# Side-chain changes in a minibinder against a PilZ domain-containing protein

Target, a PilZ domain-containing protein from Gammaproteobacteria: MSRRDSNPPSSAHDAGSREARRAARRHVVEPMQVSNTMTEQVIGRVGNVSETGMLLIASVPLVEDALYQLRFSIRDARGREQAMNVGAHLLWLSQANTPGQSFAGLRFLTLDSAAREALAAWVAAAGTAAR

Starting design, a 79-residue minibinder: QSAIEELLKLVLLEVSEEEIKEKLKPFFEKYGLSEDQRKFVFNLVLVYRERAKRAGKNAIYDIYKKIGRPLQRLRNIEQ

Folding the sequences together gives this model.
């Protein structure tokens, strides 16, 4: 039995609806830095993010299948900065066309409920913030 | 007994994640781990518990080896 988070439905309409509800994603055009909190080094910037994971545009070598403790900041509707501290599992790496960059797919492992709610709200606000 | 063996016991223990969190508290105190190190170790145990469930009897040796690498980095950070 495959994971239940994306079972194919019998029609394309159902598939699109289910996948959109599963993990809304916010594409980030501003430079949102991501740092490794255990080394305190910046490792890249956010490409896109959902409440469950991130596409990272990495600027340093990373290790597939490794765990990372990461920090990035979001800005709430009032413009206040809020730090997201997440444990993440690096699921895959892909070389970018730009030398020195790679794409990394990460899933979040631990995120407290207040942070998850803030992240979800920030992701949901993307249509109004991305003019 | 080594830190690796202490964590392997928790990886293989058939209890809830909530109970794992409680059982890790003595480990955190024993090795003087920072908040970020505690989160890292907790996530390490959770991921390898997931793998142990999938991999069956061949997982034990592989998990033992794979836990050791991240733990060596923690000791270097603490030193």

The site comprised target strands and loops, with the hydrophobic Met38, Leu67 and Leu109 alongside the polar Asp65, Gln69 and Thr110. The starting binder engaged it mainly through helix 3, whose Phe40, Leu44 and Val47 covered the hydrophobic residues, joined by Leu74 from a binder loop. Binder Glu50 and Arg51 formed salt bridges with target Arg107 and Asp65, respectively.

All structures and outcomes here reflect a computational prediction of the interface, and none was measured in a laboratory. Each trial made one change to the binder and was compared with the baseline, the best design up to that point.

## Trial 1: Gln72Ser

Gln72Ser ranked better and became the baseline. Neither side chain at this helix 4 position held a steady contact with the target, so the benefit was probably indirect. Binder Lys66 came to rest against target Asp65, although binder Asp62 also brought a like charge near that residue and binder Phe42 loosened from target Thr110.

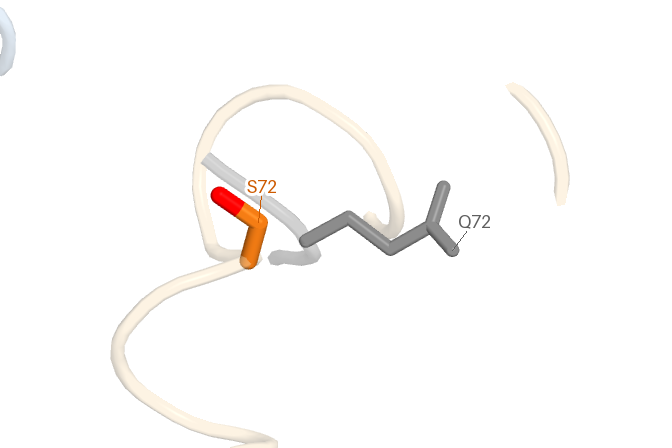
Gln72Ser, with the old binder laid onto the new pose, the old side chain gray and the new one orange; target residues, blue in close-ups, are too distant to appear here. Each close-up shows one of several predicted models, with close polar atoms joined by dashes; the text follows the consensus of the predictions, so the two can differ.

## Trial 2: Lys39Arg

Lys39Arg produced a large predicted loss and was discarded. The lysine, on helix 3, had only grazed target Gln69, and with arginine the binder could not be placed reliably. So slight an original contact did not explain the result.

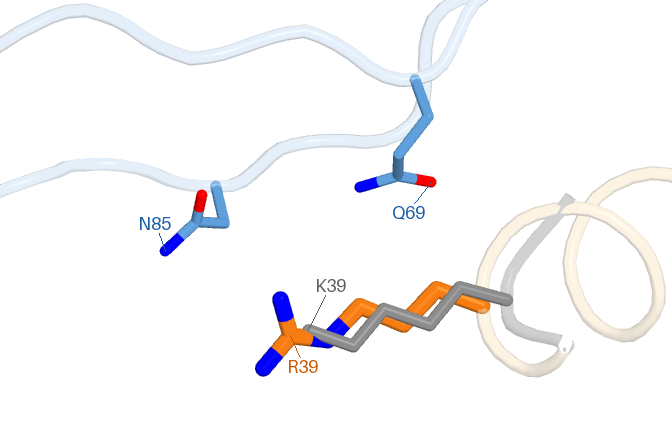
Lys39Arg, with target Gln69 and Asn85.

## Trial 3: Phe42Trp

Phe42Trp ranked worse and was not kept. Both rings, projecting from helix 3, merely brushed target Thr110. Elsewhere, binder Asp36 lost a hydrogen bond to target Thr37, and binder Lys66 and Asp62 withdrew from target Asp65. The larger ring may have shifted the binder without adding useful packing.

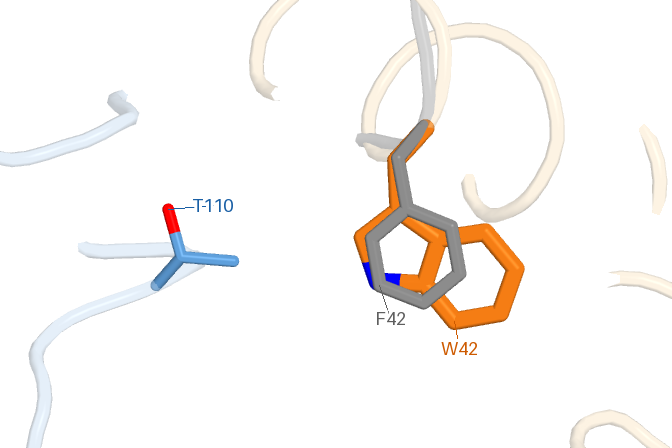
Phe42Trp beside target Thr110.

## Trial 4: Pro70Asp

Pro70Asp brought a large predicted gain and joined Ser72 in the baseline. The proline had lightly touched target Met38, whereas the aspartate had no consistent partner. The new contacts came from its helix 4 neighbors: Arg69 hydrogen-bonded to the backbone of target Asp65 and lay against target Ala66, while Arg73 bonded to the backbone of target Leu67. Binder Asp62 also left the like-charged target Asp65. Exchanging a helix-distorting proline for a short polar residue may have let helix 4 settle along this strand.

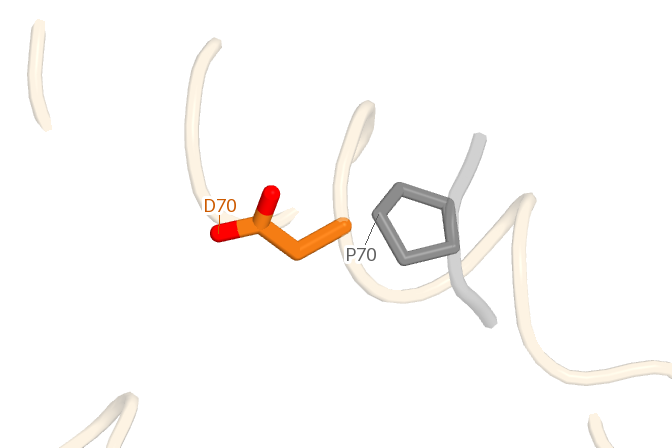
Pro70Asp, with the old binder laid onto the new pose and no target residue near enough to draw.

## Trial 5: Leu44Phe

Leu44Phe was predicted to destabilize the complex, so leucine stayed. Both residues reached from helix 3 to target Leu67, and the contacts offered no clear cause. A rigid ring may fit that surface less closely than a branched aliphatic chain.

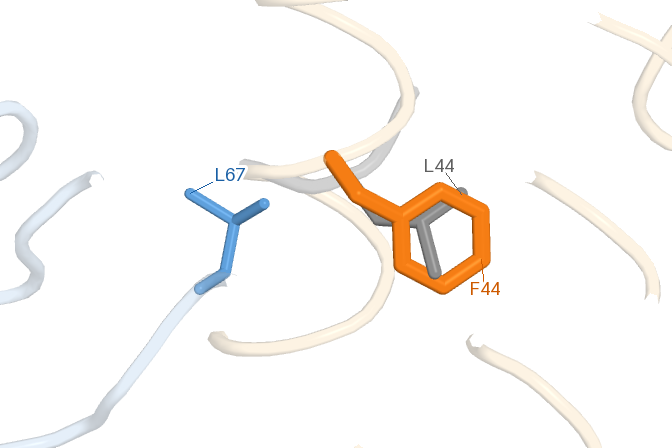
Leu44Phe next to target Leu67.

## Trial 6: Leu74Val

Leu74Val left the ranking about the same and was not adopted. The shorter loop residue kept only a marginal contact with target Met38, and binder Arg73 lost its bond to the target Leu67 backbone. A new hydrogen bond from binder Asp36 to target Asn85 may have compensated.

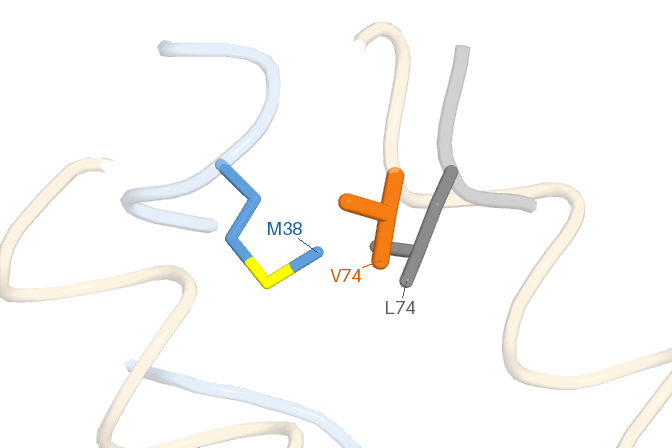
Leu74Val, with target Met38.

## Trial 7: Arg51Gly

Arg51Gly ranked far worse and was dropped. The arginine had formed a salt bridge with target Asp65, and glycine made no lasting contact in its place. Loss of the charge pair was the likely cause, perhaps compounded by glycine's flexibility within helix 3.

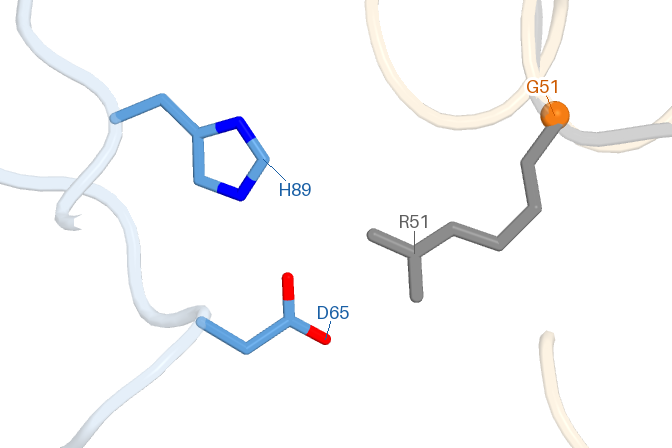
Arg51Gly, with target Asp65 and His89.

## Trial 8: Arg73Gln

Arg73Gln was predicted to stabilize the complex and was carried forward. Like arginine, glutamine bonded to the target Leu67 backbone and leaned on target Tyr68, but it also hydrogen-bonded to target Asn36 and met target Met38. Its compact, neutral amide can both donate and accept hydrogen bonds, which probably suited this partly hydrophobic spot. On helix 3, binder Asp36 gained a bond to target Asn85, while binder Phe40 and Tyr48 reached target Gln69 and Leu67, respectively.

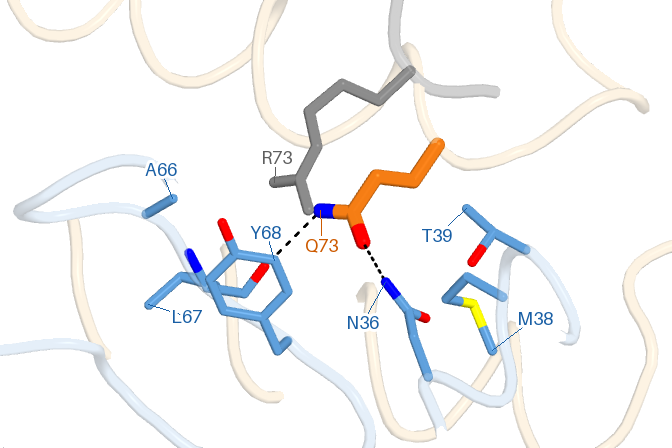
Arg73Gln among target Asn36, Met38, Leu67 and Tyr68.

## Trial 9: Asp70Arg

A large predicted loss followed Asp70Arg, and the baseline stood. In that baseline, Asp70 now lay against target Leu67 and hydrogen-bonded to its backbone. Arginine rested on target Ala66 instead, and binder Gln37 and Phe40 lost touch with target Met38 and Tyr68, respectively. New contacts with target Thr37 and Thr110 did not make up the difference, suggesting that the position favored a short hydrogen-bond acceptor.

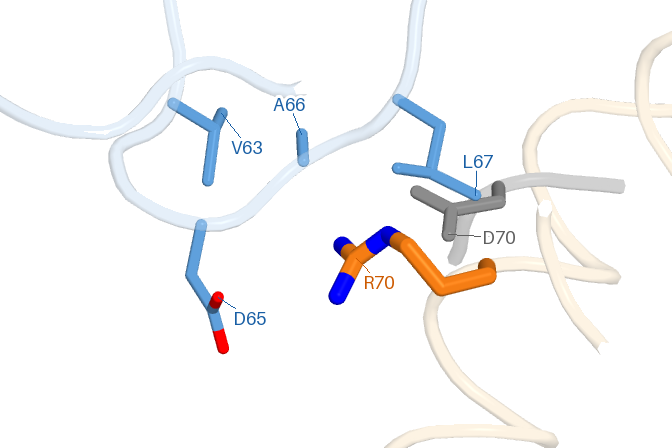
Asp70Arg, with target Val63, Asp65, Ala66 and Leu67.

## Trial 10: Lys39Thr

Lys39Thr made little difference to the ranking, and lysine was retained. Lysine had skimmed target Gln69 and Asn85, while threonine skimmed only Gln69. Contacts from binder Phe40 to target Gln69 and from binder Tyr48 to target Leu67 disappeared without evident cost.

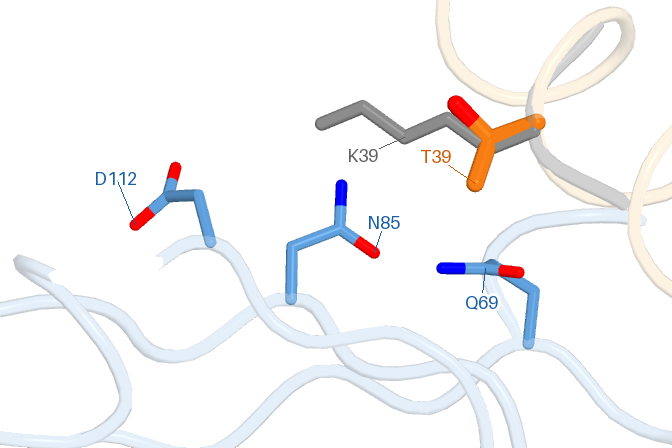
Lys39Thr near target Gln69, Asn85 and Asp112.

## Trial 11: Leu46Tyr

Leu46Tyr ranked about level with the baseline and was set aside. Neither residue engaged the target steadily from this helix 3 position, which probably explained the tolerance for a larger ring. Binder Tyr48 again parted from target Leu67.

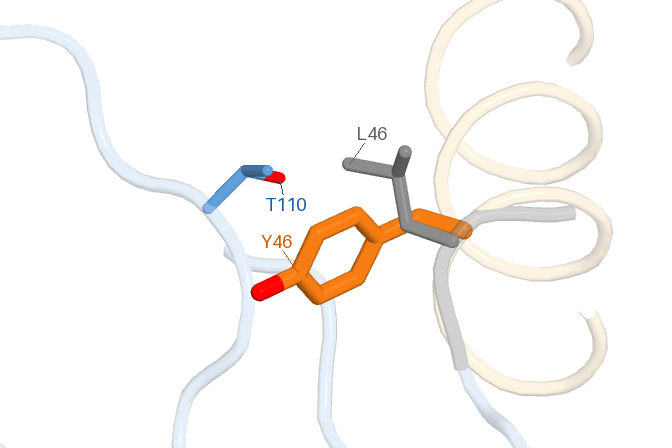
Leu46Tyr, with target Thr110.

## Trial 12: Asp36Ala

Asp36Ala gave no clear predicted gain or loss and was not kept. The hydrogen bond from helix 3 to target Asn85 gave way to faint contacts with target Thr37, Met38 and Gln69. That bond seemed to contribute little, as is common where water competes for polar groups.

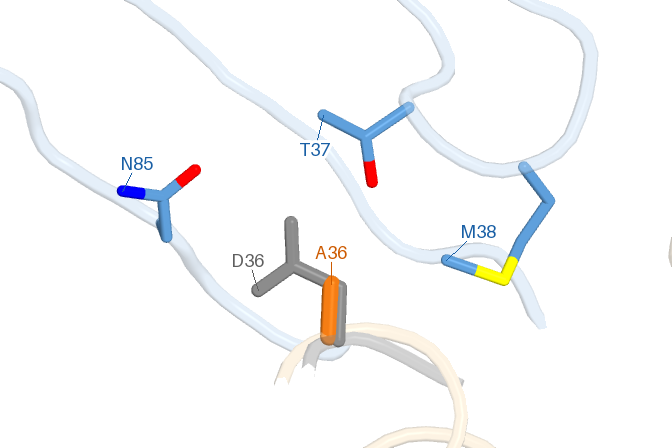
Asp36Ala, with target Thr37, Met38 and Asn85.

## Trial 13: Lys39Met

With Lys39Met the ranking was essentially unchanged, and the baseline remained. Methionine grazed target Gln69 and Asn85 just as lysine had, so the positive charge appeared dispensable.

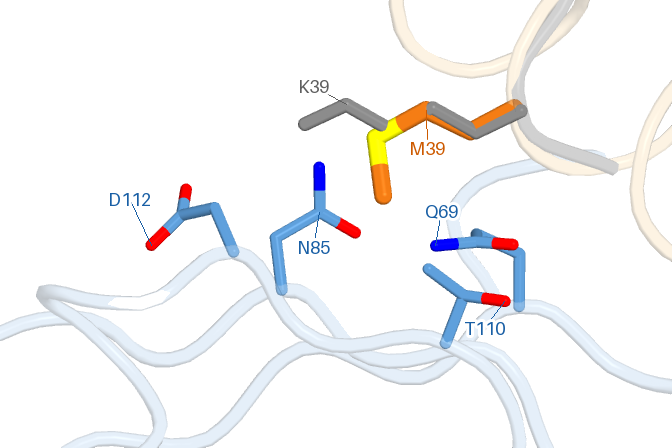
Lys39Met near target Gln69, Asn85, Thr110 and Asp112.

## Trial 14: Asp70Phe

Asp70Phe was predicted to destabilize the complex severely and was rejected. The ring lay over target Asp65 and Ala66, forfeiting the aspartate's packing and backbone hydrogen bond at target Leu67. As with arginine, a bulky side chain unable to accept that bond seemed a poor match for the strand.

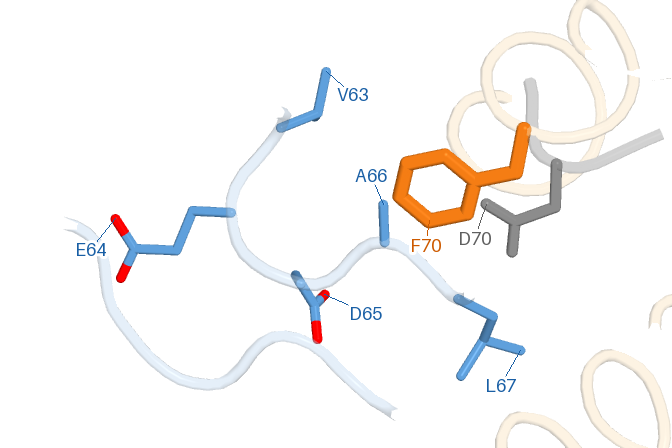
Asp70Phe alongside target residues Val63 through Leu67.

## Trial 15: Lys39Arg

Lys39Arg, repeated on the current baseline, ranked about the same and was not adopted. Arginine kept lysine's glancing contacts with target Gln69 and Asn85 and added another with target Asp112. The contrast with trial 2 suggested that the earlier loss depended on the surrounding design.

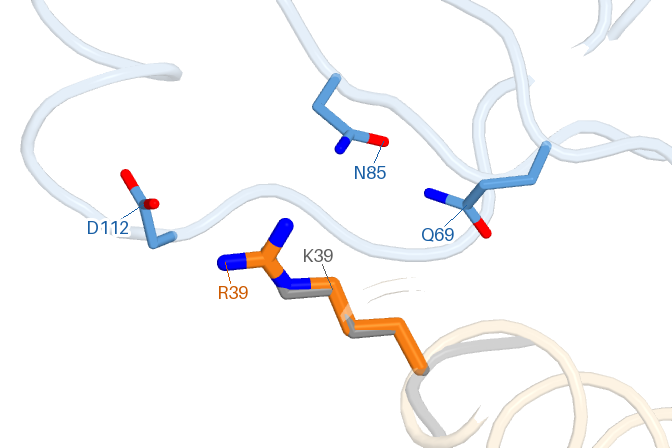
Lys39Arg, with target Gln69, Asn85 and Asp112.

## Trial 16: Asp36Ser

Asp36Ser was predicted to be roughly neutral, so aspartate stayed. The serine preserved the hydrogen bond to target Asn85 and formed another with target Thr37. Extra polar bonding here evidently brought no advantage.

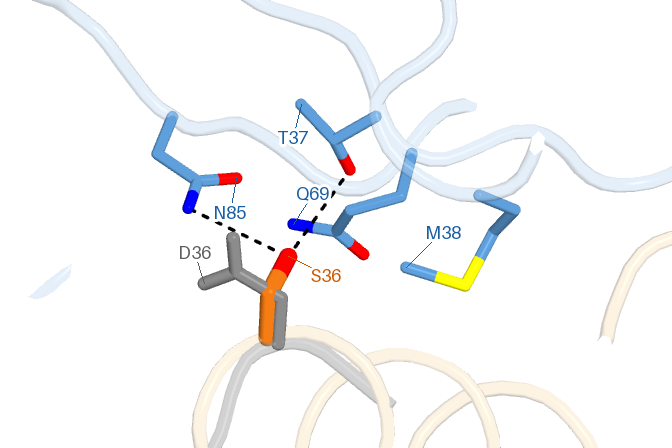
Asp36Ser among target Thr37, Met38, Gln69 and Asn85.

## Trial 17: Asp36Glu

Asp36Glu ranked on a par with the baseline and did not replace it. The longer acid hydrogen-bonded to target Gln69 and rested against its former bonding partner, target Asn85. Together with alanine and serine, it pointed to a position with little preference for charge or length.

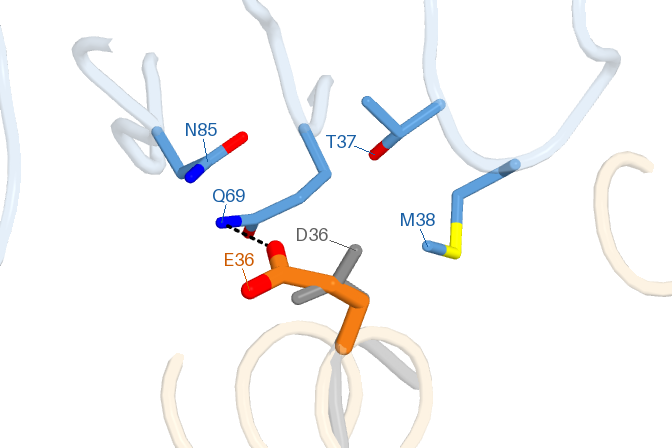
Asp36Glu, with target Thr37, Met38, Gln69 and Asn85.

## Trial 18: Gln73Lys

Gln73Lys ranked far worse, and glutamine was retained. Lysine still bonded to the target Leu67 backbone but gave up the hydrogen bond to target Asn36 and the packing with target Met38 and Tyr68. Binder Asp70 also lost its backbone bond. A charged group that only donates hydrogen bonds apparently could not stand in for the amide.

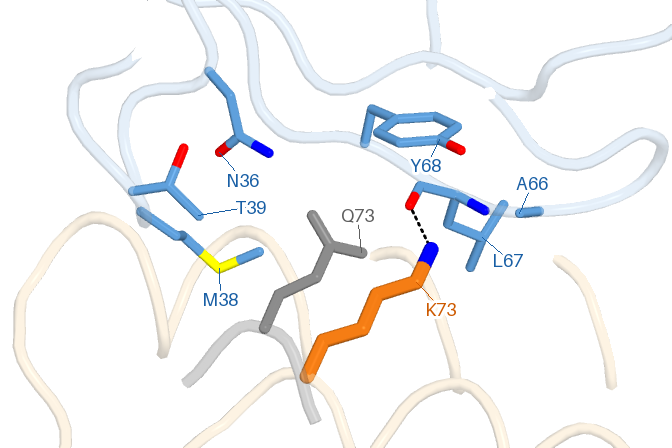
Gln73Lys among target Asn36, Met38, Leu67 and Tyr68.

## Trial 19: Lys66Asn

Lys66Asn had no appreciable predicted effect and was not kept. A salt bridge from helix 4 to target Asp65 dwindled to a light touch, and binder Arg69 lost contact with target Val63. This bridge may have been expendable because binder Arg51 already paired with the same aspartate.

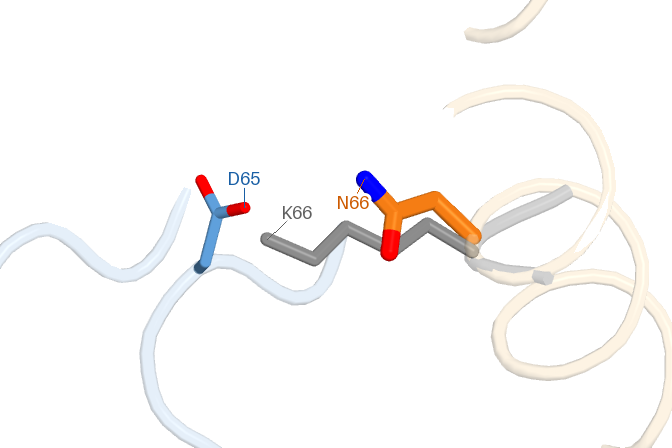
Lys66Asn beside target Asp65.

## Final design and preferences of the site

The best design combined Pro70Asp, Gln72Ser and Arg73Gln. It ranked far better than the start, and its interface was predicted with confidence.

Final sequence: QSAIEELLKLVLLEVSEEEIKEKLKPFFEKYGLSEDQRKFVFNLVLVYRERAKRAGKNAIYDIYKKIGRDLSQLRNIEQ

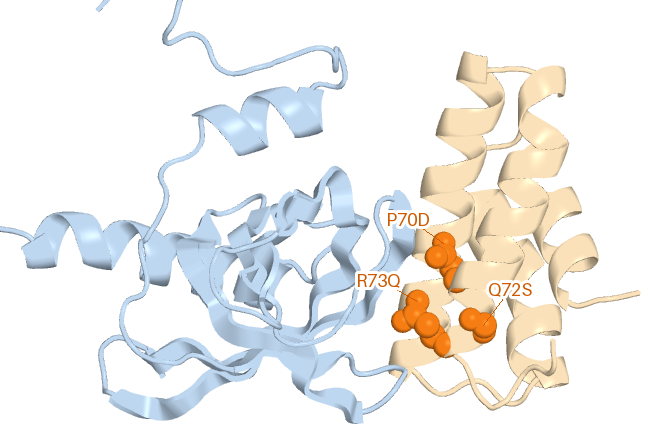
The final complex, with the target pale blue, the binder pale orange and the side chains that differ from the start as orange spheres.

The predictions favored a binder that covered target Met38, Leu67 and Leu109 with hydrophobic side chains, here Phe40, Leu44, Val47 and Leu74, and paired Arg51 with target Asp65. They also favored hydrogen bonds from helix 4 to the target backbone at Asp65 and Leu67. These came from binder Arg69, a short acceptor at position 70 and a neutral amide at position 73 that also reached target Asn36. Serine was preferred to glutamine at binder position 72, probably indirectly.

Binder positions 36, 46, 66 and 74 tolerated the changes tried, as did position 39 on the later baseline. The predictions argued against proline or bulky residues at binder position 70, long positive side chains at 73, glycine at 51, and enlargement to tryptophan at 42 or phenylalanine at 44.